A tryptophan in a loop, flanked by hydrophobic and charged residues from several helices, marks this site on tetratricopeptide repeat protein 38 from Rhabditina. The binder is a nanobody, numbered sequentially rather than by an antibody scheme. All structures here are computed, not measured, so every effect on binding is a prediction.

Target: MAAWCGENLRDLEGWRASGLALSTASNECAKLFDGALRQLVSWSDCDALGGFHKTLEDLRAADTQAVLPRAFRLGLEALGTNTCTRVNNTLRNNLEQLQKDAKEYGNEREQKHAKAALLYADGHIRAATDIWEEILAEYPTDLMAIKFAHEAYFFMGDMKGKRDSVQAVLPKHKGTEPCYSYLYGMQAFGLEECEQYDEAEKAAVKCV

Starting nanobody: EVQLVESGGGLVQAGGSLRLSCVASGINLGIFPTAWYRQPPGNERDWVATIGYGGTKYADSVKGRFTVSRDNAKNTLYLQMNSLEPEDTATYYCWDWLFDIWGQGTLVTVSS

Structure prediction before any mutation:
């Protein structure tokens, strides 16, 4: 029930006005990335965008070189699977290329996202969460950083980190941001699930 | 290699029960929504149940009879099916939303 998934998607100016400028020149890429984030955070498909996977396909086609959408896709692979850069050459090569491209034409926030994705895929999960928290200290409404840190704390079984990360950024929201109401769900869910996630920390270590 | 493997299907008389399992490898079922679908003979796949962040959701046709659950330590999704009816006859599939990955399916046949 993601009523907000397809409505008022942020274009380049919307991202810039939120303090979250993107380095892409494509308004279509900017809007599709906003739509992809909303679908991920709400865990639901948006019919107007053709669903999450169609949105990801269209996003790639809109700008194949955009830094943040690439960090998003590669980060999701690292977060959602038990693979890592030592056994997955394609993932490693893509993340290394992303670092180079982010340095060349990404902004500071995008460079940090690229680095966090690589650190996570390398098995340095705490270091990745440190980077996402650095992003959130300056850009507290960065929904990608909020979501990725939240999932990483889940993997580590870090109940305190999972709750505290969302609680720290909530007061810095105006209440009109995309998926704002969903952040309360993440907080409540994190409290309930933290007692059960010793397994997530063990799964992350299997890559070593 | 990412795989979802269903098991537990079989022949059961109406009113009976079955428990289906879906074991995941290569992905972590506990993080993102996972679901059961079913495909009755000669028909399209129908959504059955989802487990995710806010708990569980069920199709109206199975509510009160089916229970979806997840064991994160075993990376396994379950579907407990009670009070089975002939209309529940189908191949049952598990599905991962994040990667759009399906299992091979397990056949459930409910005889009257």
């Amino acid at each position: 029930m993601a009523a907000w998934c397809g409505e008022n998607l942020r274009d380049l100016e919307g991202w810039r006005a939120s303090g979250l400028a993107l380095s892409t020149a494509s308004n279509e890429c900017a809007k599709l990335f906003d739509g992809a984030l909303r679908q991920l955070v709400s865990w639901s498909d948006c019919d107007a965008l053709g669903g999450f996977h169609k949105t990801l396909e269209d996003l790639r086609a809109a700008d194949t070189q955009a830094v943040l959408p690439r960090a998003f896709r590669l980060g999701l692979e690292a977060l959602g699977t038990n693979t890592c850069t030592r056994v997955n050459n394609t993932l490693r090569n893509n993340l290394e290329q992303l670092q180079k491209d982010a340095k060349e034409y990404g902004n500071e926030r995008e460079q940090k996202h690229a680095k966090a994705a690589l650190l996570y895929a390398d098995g340095h999960i705490r270091a990745a969460t440190d980077i996402w928290e650095e992003i959130l200290a300056e850009y507290p409404t960065d929904l990608m950083a909020i979501k990725f840190a939240h999932e990483a704390y889940f993997f580590m079984g870090d109940m305190k980190g999972k709750r505290d990360s969302v609680q720290a950024v909530l007061p810095k929201h105006k209440g009109t941001e995309p998926c704002y109401s969903y952040l309360y769900g993440m907080q409540a869910f994190g409290l309930e699930e933290c007692e059960q996630y010793d397994e997530a920390e063990k799964a992350a270590v299997k890559c070593v | 290699e990412v795989q979802l493997v269903e098991s537990g299907g079989g022949l059961v008389q109406a009113g009976g029960s079955l428990r289906l399992s879906c074991v995941a490898s290569g992905i972590n079922l506990g993080i993102f929504p996972t679901a059961w679908y079913r495909q009755p003979p000669g028909n399209e796949r129908d959504w059955v149940a989802t487990i995710g962040y806010g708990g569980t959701k069920y199709a109206d046709s199975v509510k009160g009879r089916f229970t979806v659950s997840r064991d994160n330590a075993k990376n396994t999704l379950y579907l407990q099916m009670n009070s089975l009816e002939p209309e529940d006859t189908a191949t049952y599939y598990c599905w991962d939303w994040l990667f759009d990955i399906w299992g091979q399916g397990t056949l459930v046949t409910v005889s009257s």

Each step is compared with the reference, the best design so far. Substitutions are always in the binder.

## Step 1: Y53I and F99I

Y53 in CDR2 lies against target W43, H150, M186 and F189, and F99 in CDR3 against target E77, G80 and T81. Following these substitutions, the binder is predicted to bind more weakly. No reliable pose emerges; isoleucine may cover less surface than either ring.

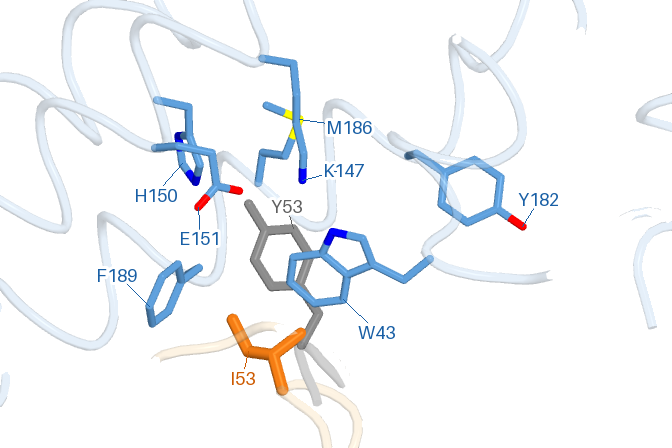
Y53I near target W43, H150, M186 and F189, with the old side chain gray, the new one orange and target residues blue. In every panel, a dashed line is a polar contact in that particular model; the text goes by what most predictions agree on, which may be fewer bonds.

## Step 2: I27P and F99L

I27 in CDR1 only grazes target G80 and T81, which F99 covers along with E77. If the binder takes on this pair, its engagement will likely be severely impaired. The model cannot place it with confidence. Proline may distort CDR1, or leucine may fail to replace the flat ring.

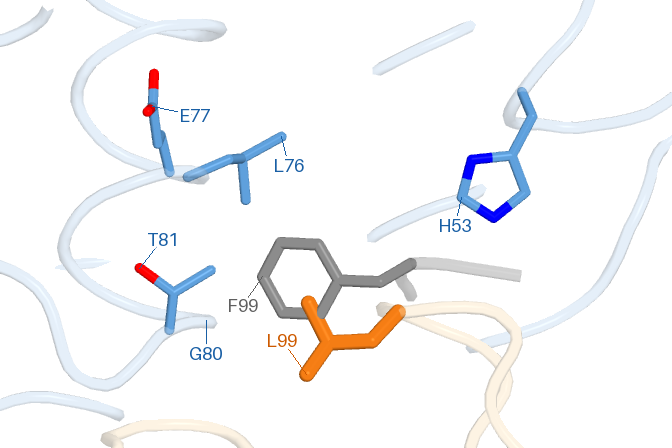
F99L near target E77, G80 and T81.

## Step 3: N28I and Y53Q

N28 in CDR1 touches target F155 and forms a backbone hydrogen bond with target G80, while Y53 rests on the patch around target W43 and F189. Introducing the pair is predicted to raise binding, and it becomes the reference.

I28 keeps both contacts and adds target T81 and N82. Q53 stays against target W43 and F189, reaches F154, and hydrogen-bonds to E151 and K162. Binder F32 also gains target L79. Broader packing at 28 and an amide matched to charged neighbors could both contribute.

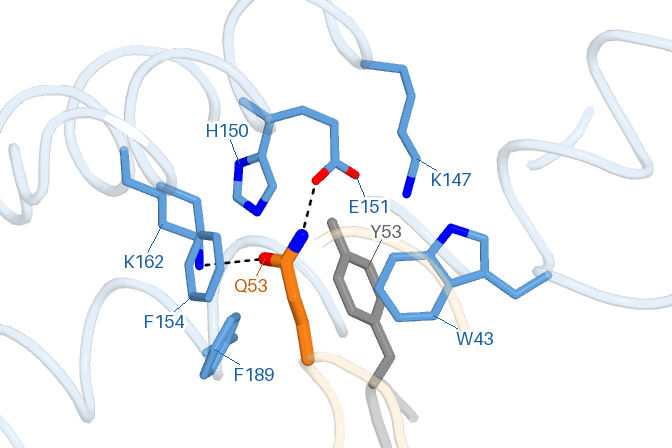
Y53Q near target W43, E151, F154, K162 and F189.

## Step 4: I31F and L98F

I31 in CDR1 contacts target E151, F154 and F155. L98 in CDR3 touches target L76 and hydrogen-bonds through its backbone to target H53. The two phenylalanines are expected to weaken the complex.

F31 trades target F154 for L79 and G80, and F98 adds target F52. However, binder G26 loses its backbone bond to target N82, and binder F32 moves from target L40 to W43. The extra bulk may push CDR1 out of position.

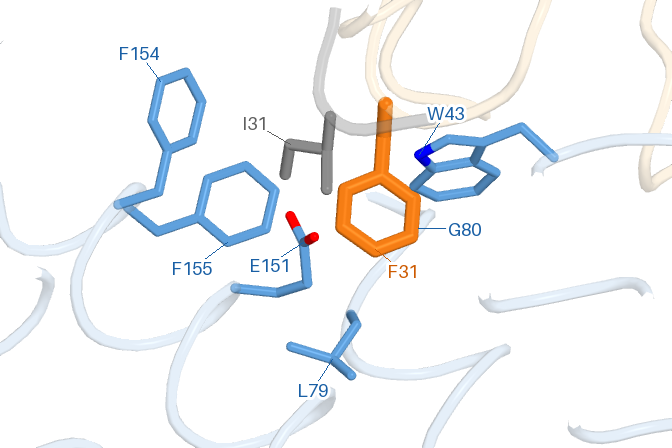
I31F near target L79, G80, E151, F154 and F155.

## Step 5: G26T and L98S

G26 in CDR1 bonds backbone to backbone with target N82, and L98 sits by target H53 and L76. The predicted call on this pair: much worse. No dependable pose results. Threonine may resist a backbone shape that glycine allows, and serine gives up hydrophobic surface.

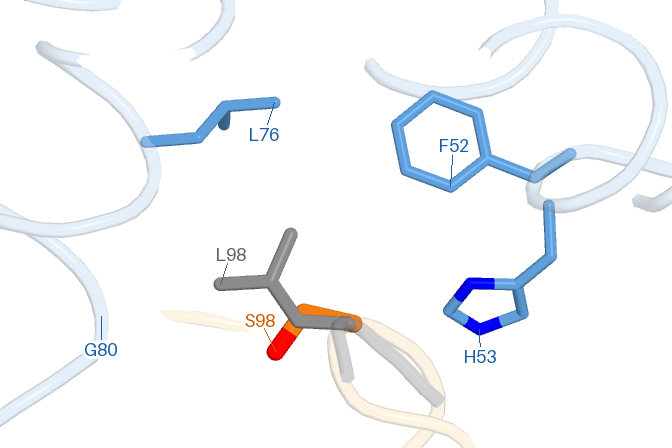
L98S near target F52, H53 and L76.

## Step 6: G52K and F99S

G52 in CDR2 brushes target W43, and F99 spans target E77, G80 and T81. Following these changes, the modeled binder holds the target more weakly.

K52 leans on target W43 and binder L98 reaches target G80, but S99 only skims target H53, and G26 loses its bond to target N82. Serine is probably too small to cover the ring's patch.

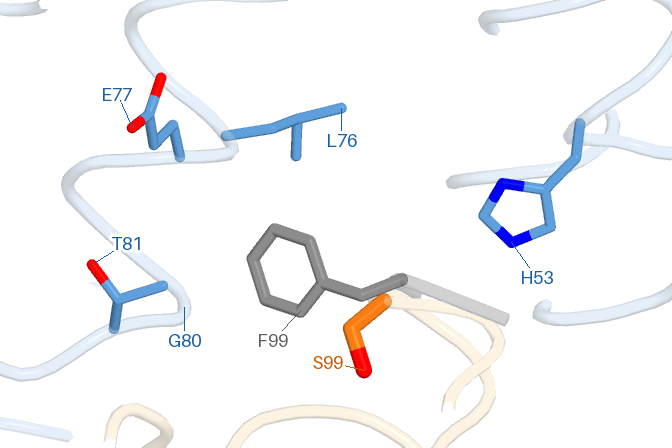
F99S near target H53, E77, G80 and T81.

## Step 7: I28R and Q53F

I28 touches target T81, N82 and F155, and Q53 hydrogen-bonds to target E151 and K162. If the binder takes on both substitutions, its engagement will likely be impaired.

R28 keeps the backbone bond to target G80 but leaves T81. F53 retains only target W43 and F189, and its ring cannot replace the amide's hydrogen bonds. Either loss could explain the drop.

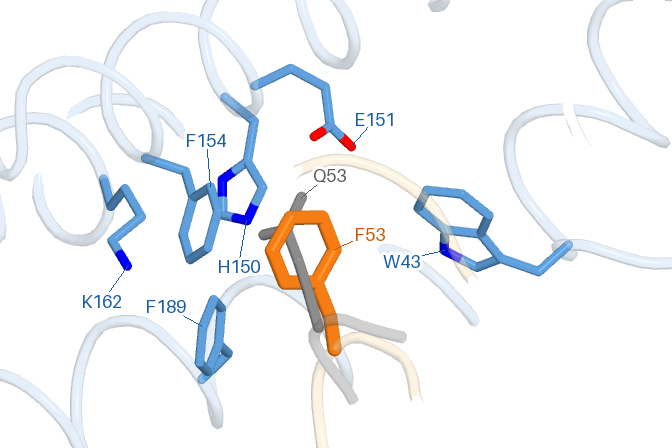
Q53F near target W43, E151, K162 and F189.

## Step 8: P33L and F99N

P33 in CDR1 rests on target W43, and F99 on target E77, G80 and T81. Introducing this pair is predicted to lower binding sharply. The pose becomes uncertain, perhaps because both proline's rigidity and phenylalanine's broad face are gone.

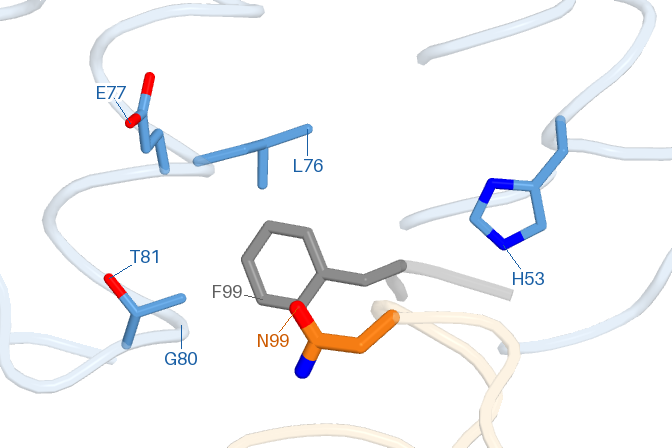
F99N near target E77, G80 and T81.

## Step 9: W97I and D100Q

W97 in CDR3 nestles among target Q39, L40, W43 and F52, hydrogen-bonding to D45 and, through backbone, to H53. D100 also touches and bonds to target H53. The pair is expected to weaken the complex greatly. No credible pose remains. Isoleucine has neither the indole's size nor its hydrogen-bond donor, making it the likelier cause.

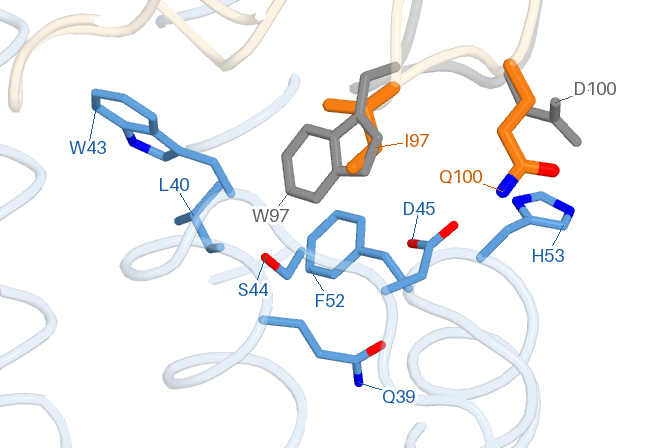
W97I and D100Q near target L40, W43, D45, F52 and H53.

## Step 10: I28P and F99I

I28 bonds through its backbone to target G80 and touches T81, N82 and F155, while F99 covers target E77, G80 and T81. The computed verdict: worse.

Both new residues keep only target T81. Proline has no backbone NH to donate, which may explain the lost bond, and isoleucine covers less than the ring did.

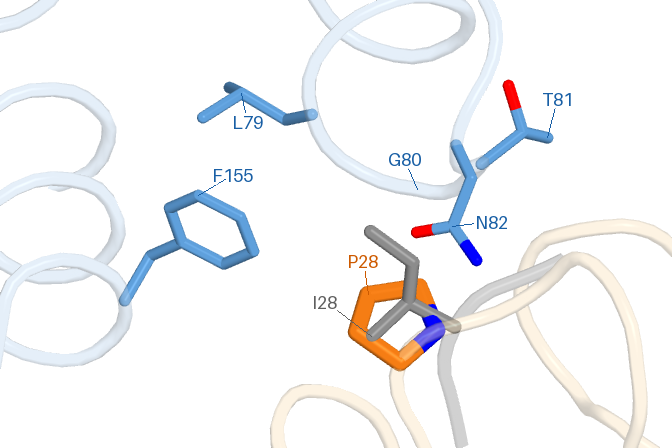
I28P near target G80, T81, N82 and F155.

## Step 11: G30N and D100W

G30 in CDR1 has marginal contact with target F154, and D100 lies against target H53. Following these substitutions, predicted binding is weaker.

N30 settles on target F154 and W100 still touches target H53, but positions 97 and 100 both lose their backbone bonds to that histidine. The large indole may be displacing CDR3.

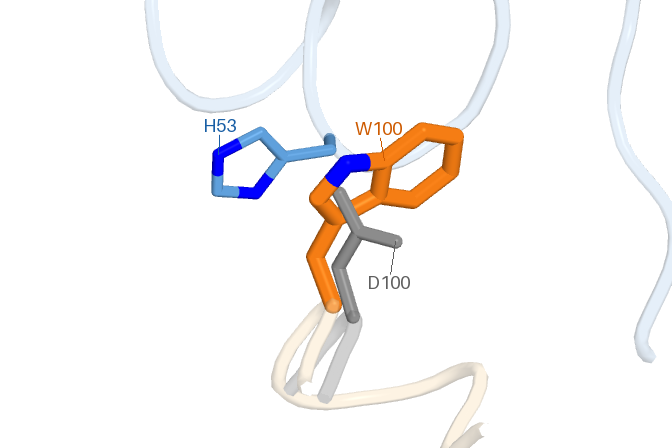
D100W beside target H53.

## Step 12: F32R and W97K

F32 in CDR1 contacts target L40, L76, L79, G80 and E151, and W97 fills the space between target L40, W43 and F52. With both replaced, engagement will likely be badly impaired. The model finds no convincing pose. Lysine could in principle pair with target D45, but it lacks the indole's broad surface.

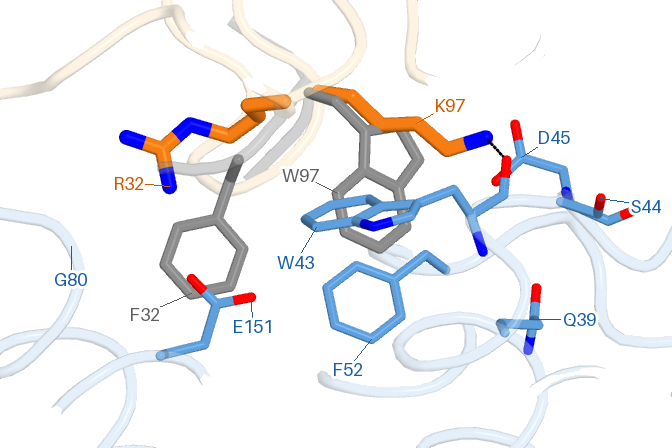
W97K and F32R near target W43, D45, F52 and E151.

## Step 13: I31H and F32R

I31 touches target E151, F154 and F155, and F32 the leucine-rich patch of target L40, L76 and L79. Introducing this pair is predicted to raise binding, and it becomes the reference, with N28I and Y53Q retained.

H31 lies among target W43, F154 and F189 and hydrogen-bonds to E151; a polar ring plausibly suits this mix of aromatics and an acid. R32 rests on target W43. Binder Q53 now bonds to target W43 instead of E151 and K162, and binder W97 adds packing against target S44 and D45. Neither substitution is tested alone, but the presence of R32 here points to W97K as the main problem in step 12.

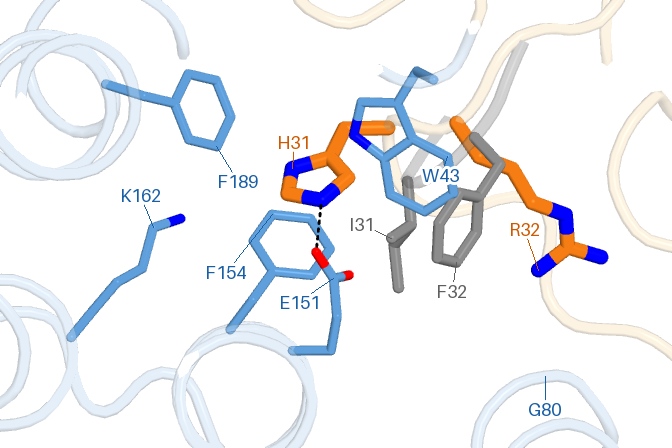
I31H and F32R near target W43, E151, F154 and F189, with the old binder laid onto the new pose.

## Step 14: G52E and D100N

G52 now has no consistent target contact, and D100 touches target H53. The pair is expected to leave the complex about unchanged, so the reference stays.

E52 just reaches target W43, and N100 keeps target H53. The negative charge at 100 appears dispensable when the size is preserved.

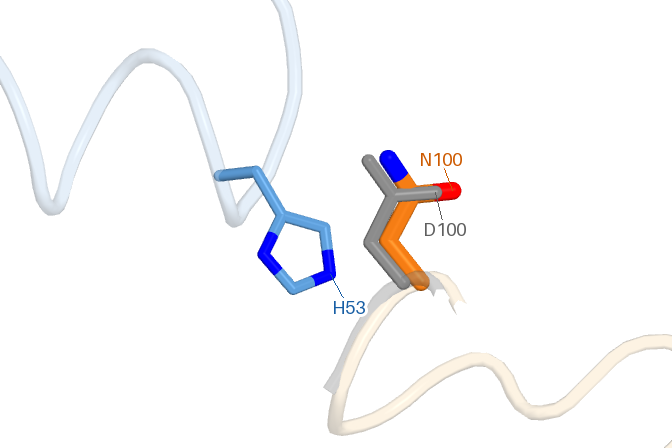
D100N beside target H53.

## Step 15: G52E and G55S

Neither CDR2 glycine touches the target consistently. The predicted call: no real difference, and the reference stands.

E52 grazes target S42 and W43, S55 makes no lasting contact, and binder W97 loses some packing against target D45. Both positions seem peripheral.

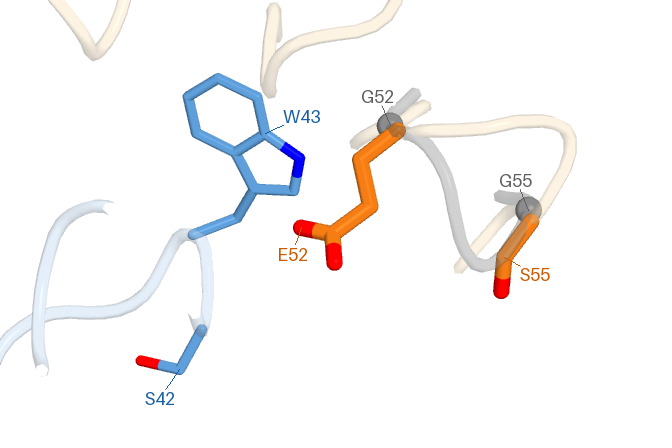
G52E and G55S near target S42 and W43.

## Step 16: H31F and L98F

H31 touches target W43, F154 and F189 and bonds to E151, while L98 contacts target F52, H53 and L76. Following these changes, the binder is predicted to bind far more weakly.

F31 keeps only target F154 and F189, F98 swaps target F52 for L40, and binder F99 loses target E77. A new salt bridge from binder R32 to target E151 does not compensate. The missing histidine hydrogen bond may matter, but as in step 4, crowding at 98 could too.

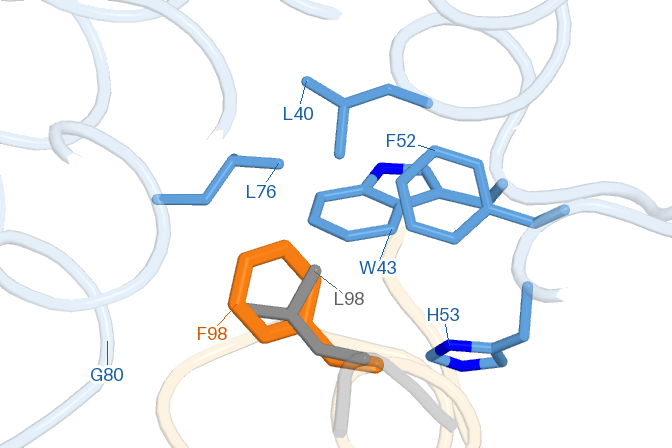
L98F near target L40, F52, H53 and L76.

## Step 17: G26E and W97M

G26 holds the backbone bond to target N82, and W97 sits among target L40, W43, S44 and F52, bonded to D45 and H53. If the binder takes on this pair, its engagement will likely be greatly impaired. No trustworthy pose is found. Methionine cannot reproduce the indole's shape or bond to target D45, and glutamate may strain CDR1.

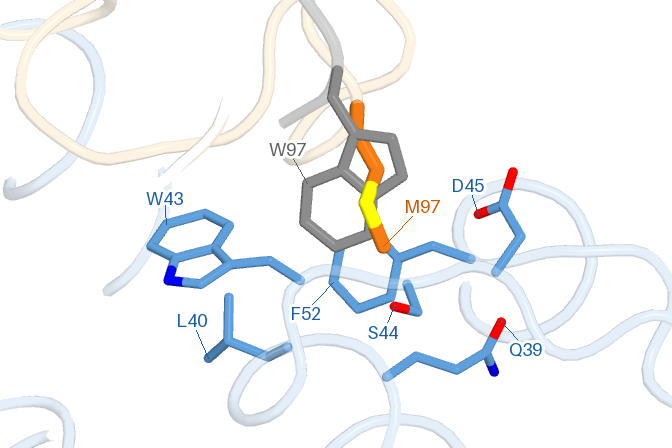
W97M near target L40, W43, D45 and F52.

## What the target wants

The best design is the reference from step 13, carrying N28I, I31H, F32R and Y53Q. Its predicted binding is far better than that of the start, and its modeled interface is moderately confident.

Final nanobody: EVQLVESGGGLVQAGGSLRLSCVASGIILGHRPTAWYRQPPGNERDWVATIGQGGTKYADSVKGRFTVSRDNAKNTLYLQMNSLEPEDTATYYCWDWLFDIWGQGTLVTVSS

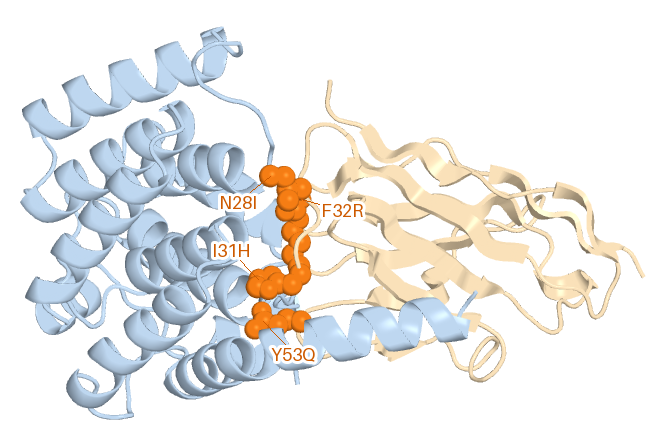
The final complex, with the target pale blue, the binder pale orange and side chains that differ from the start as orange spheres.

The predictions favor keeping the binder's CDR3 core: tryptophan at 97 between target L40, W43, D45 and F52, leucine at 98 against target F52 and L76, and phenylalanine at 99 across target E77, G80 and T81. Every design that alters one of these fares worse, though each also carries a second substitution.

Around target W43, they favor polar side chains that can also pack: histidine at binder position 31, bonded to target E151, with arginine at 32 and glutamine at 53, alongside the original P33. Binder G26 and I28 secure CDR1 through backbone bonds to target N82 and G80. Binder positions 52 and 55 accept glutamate and serine, and 100 accepts asparagine, without predicted gain.

The models argue against smaller side chains at binder positions 97 and 99, replacing G26, proline at 27 or 28, phenylalanine at 31 and 98 together, and added bulk at 100.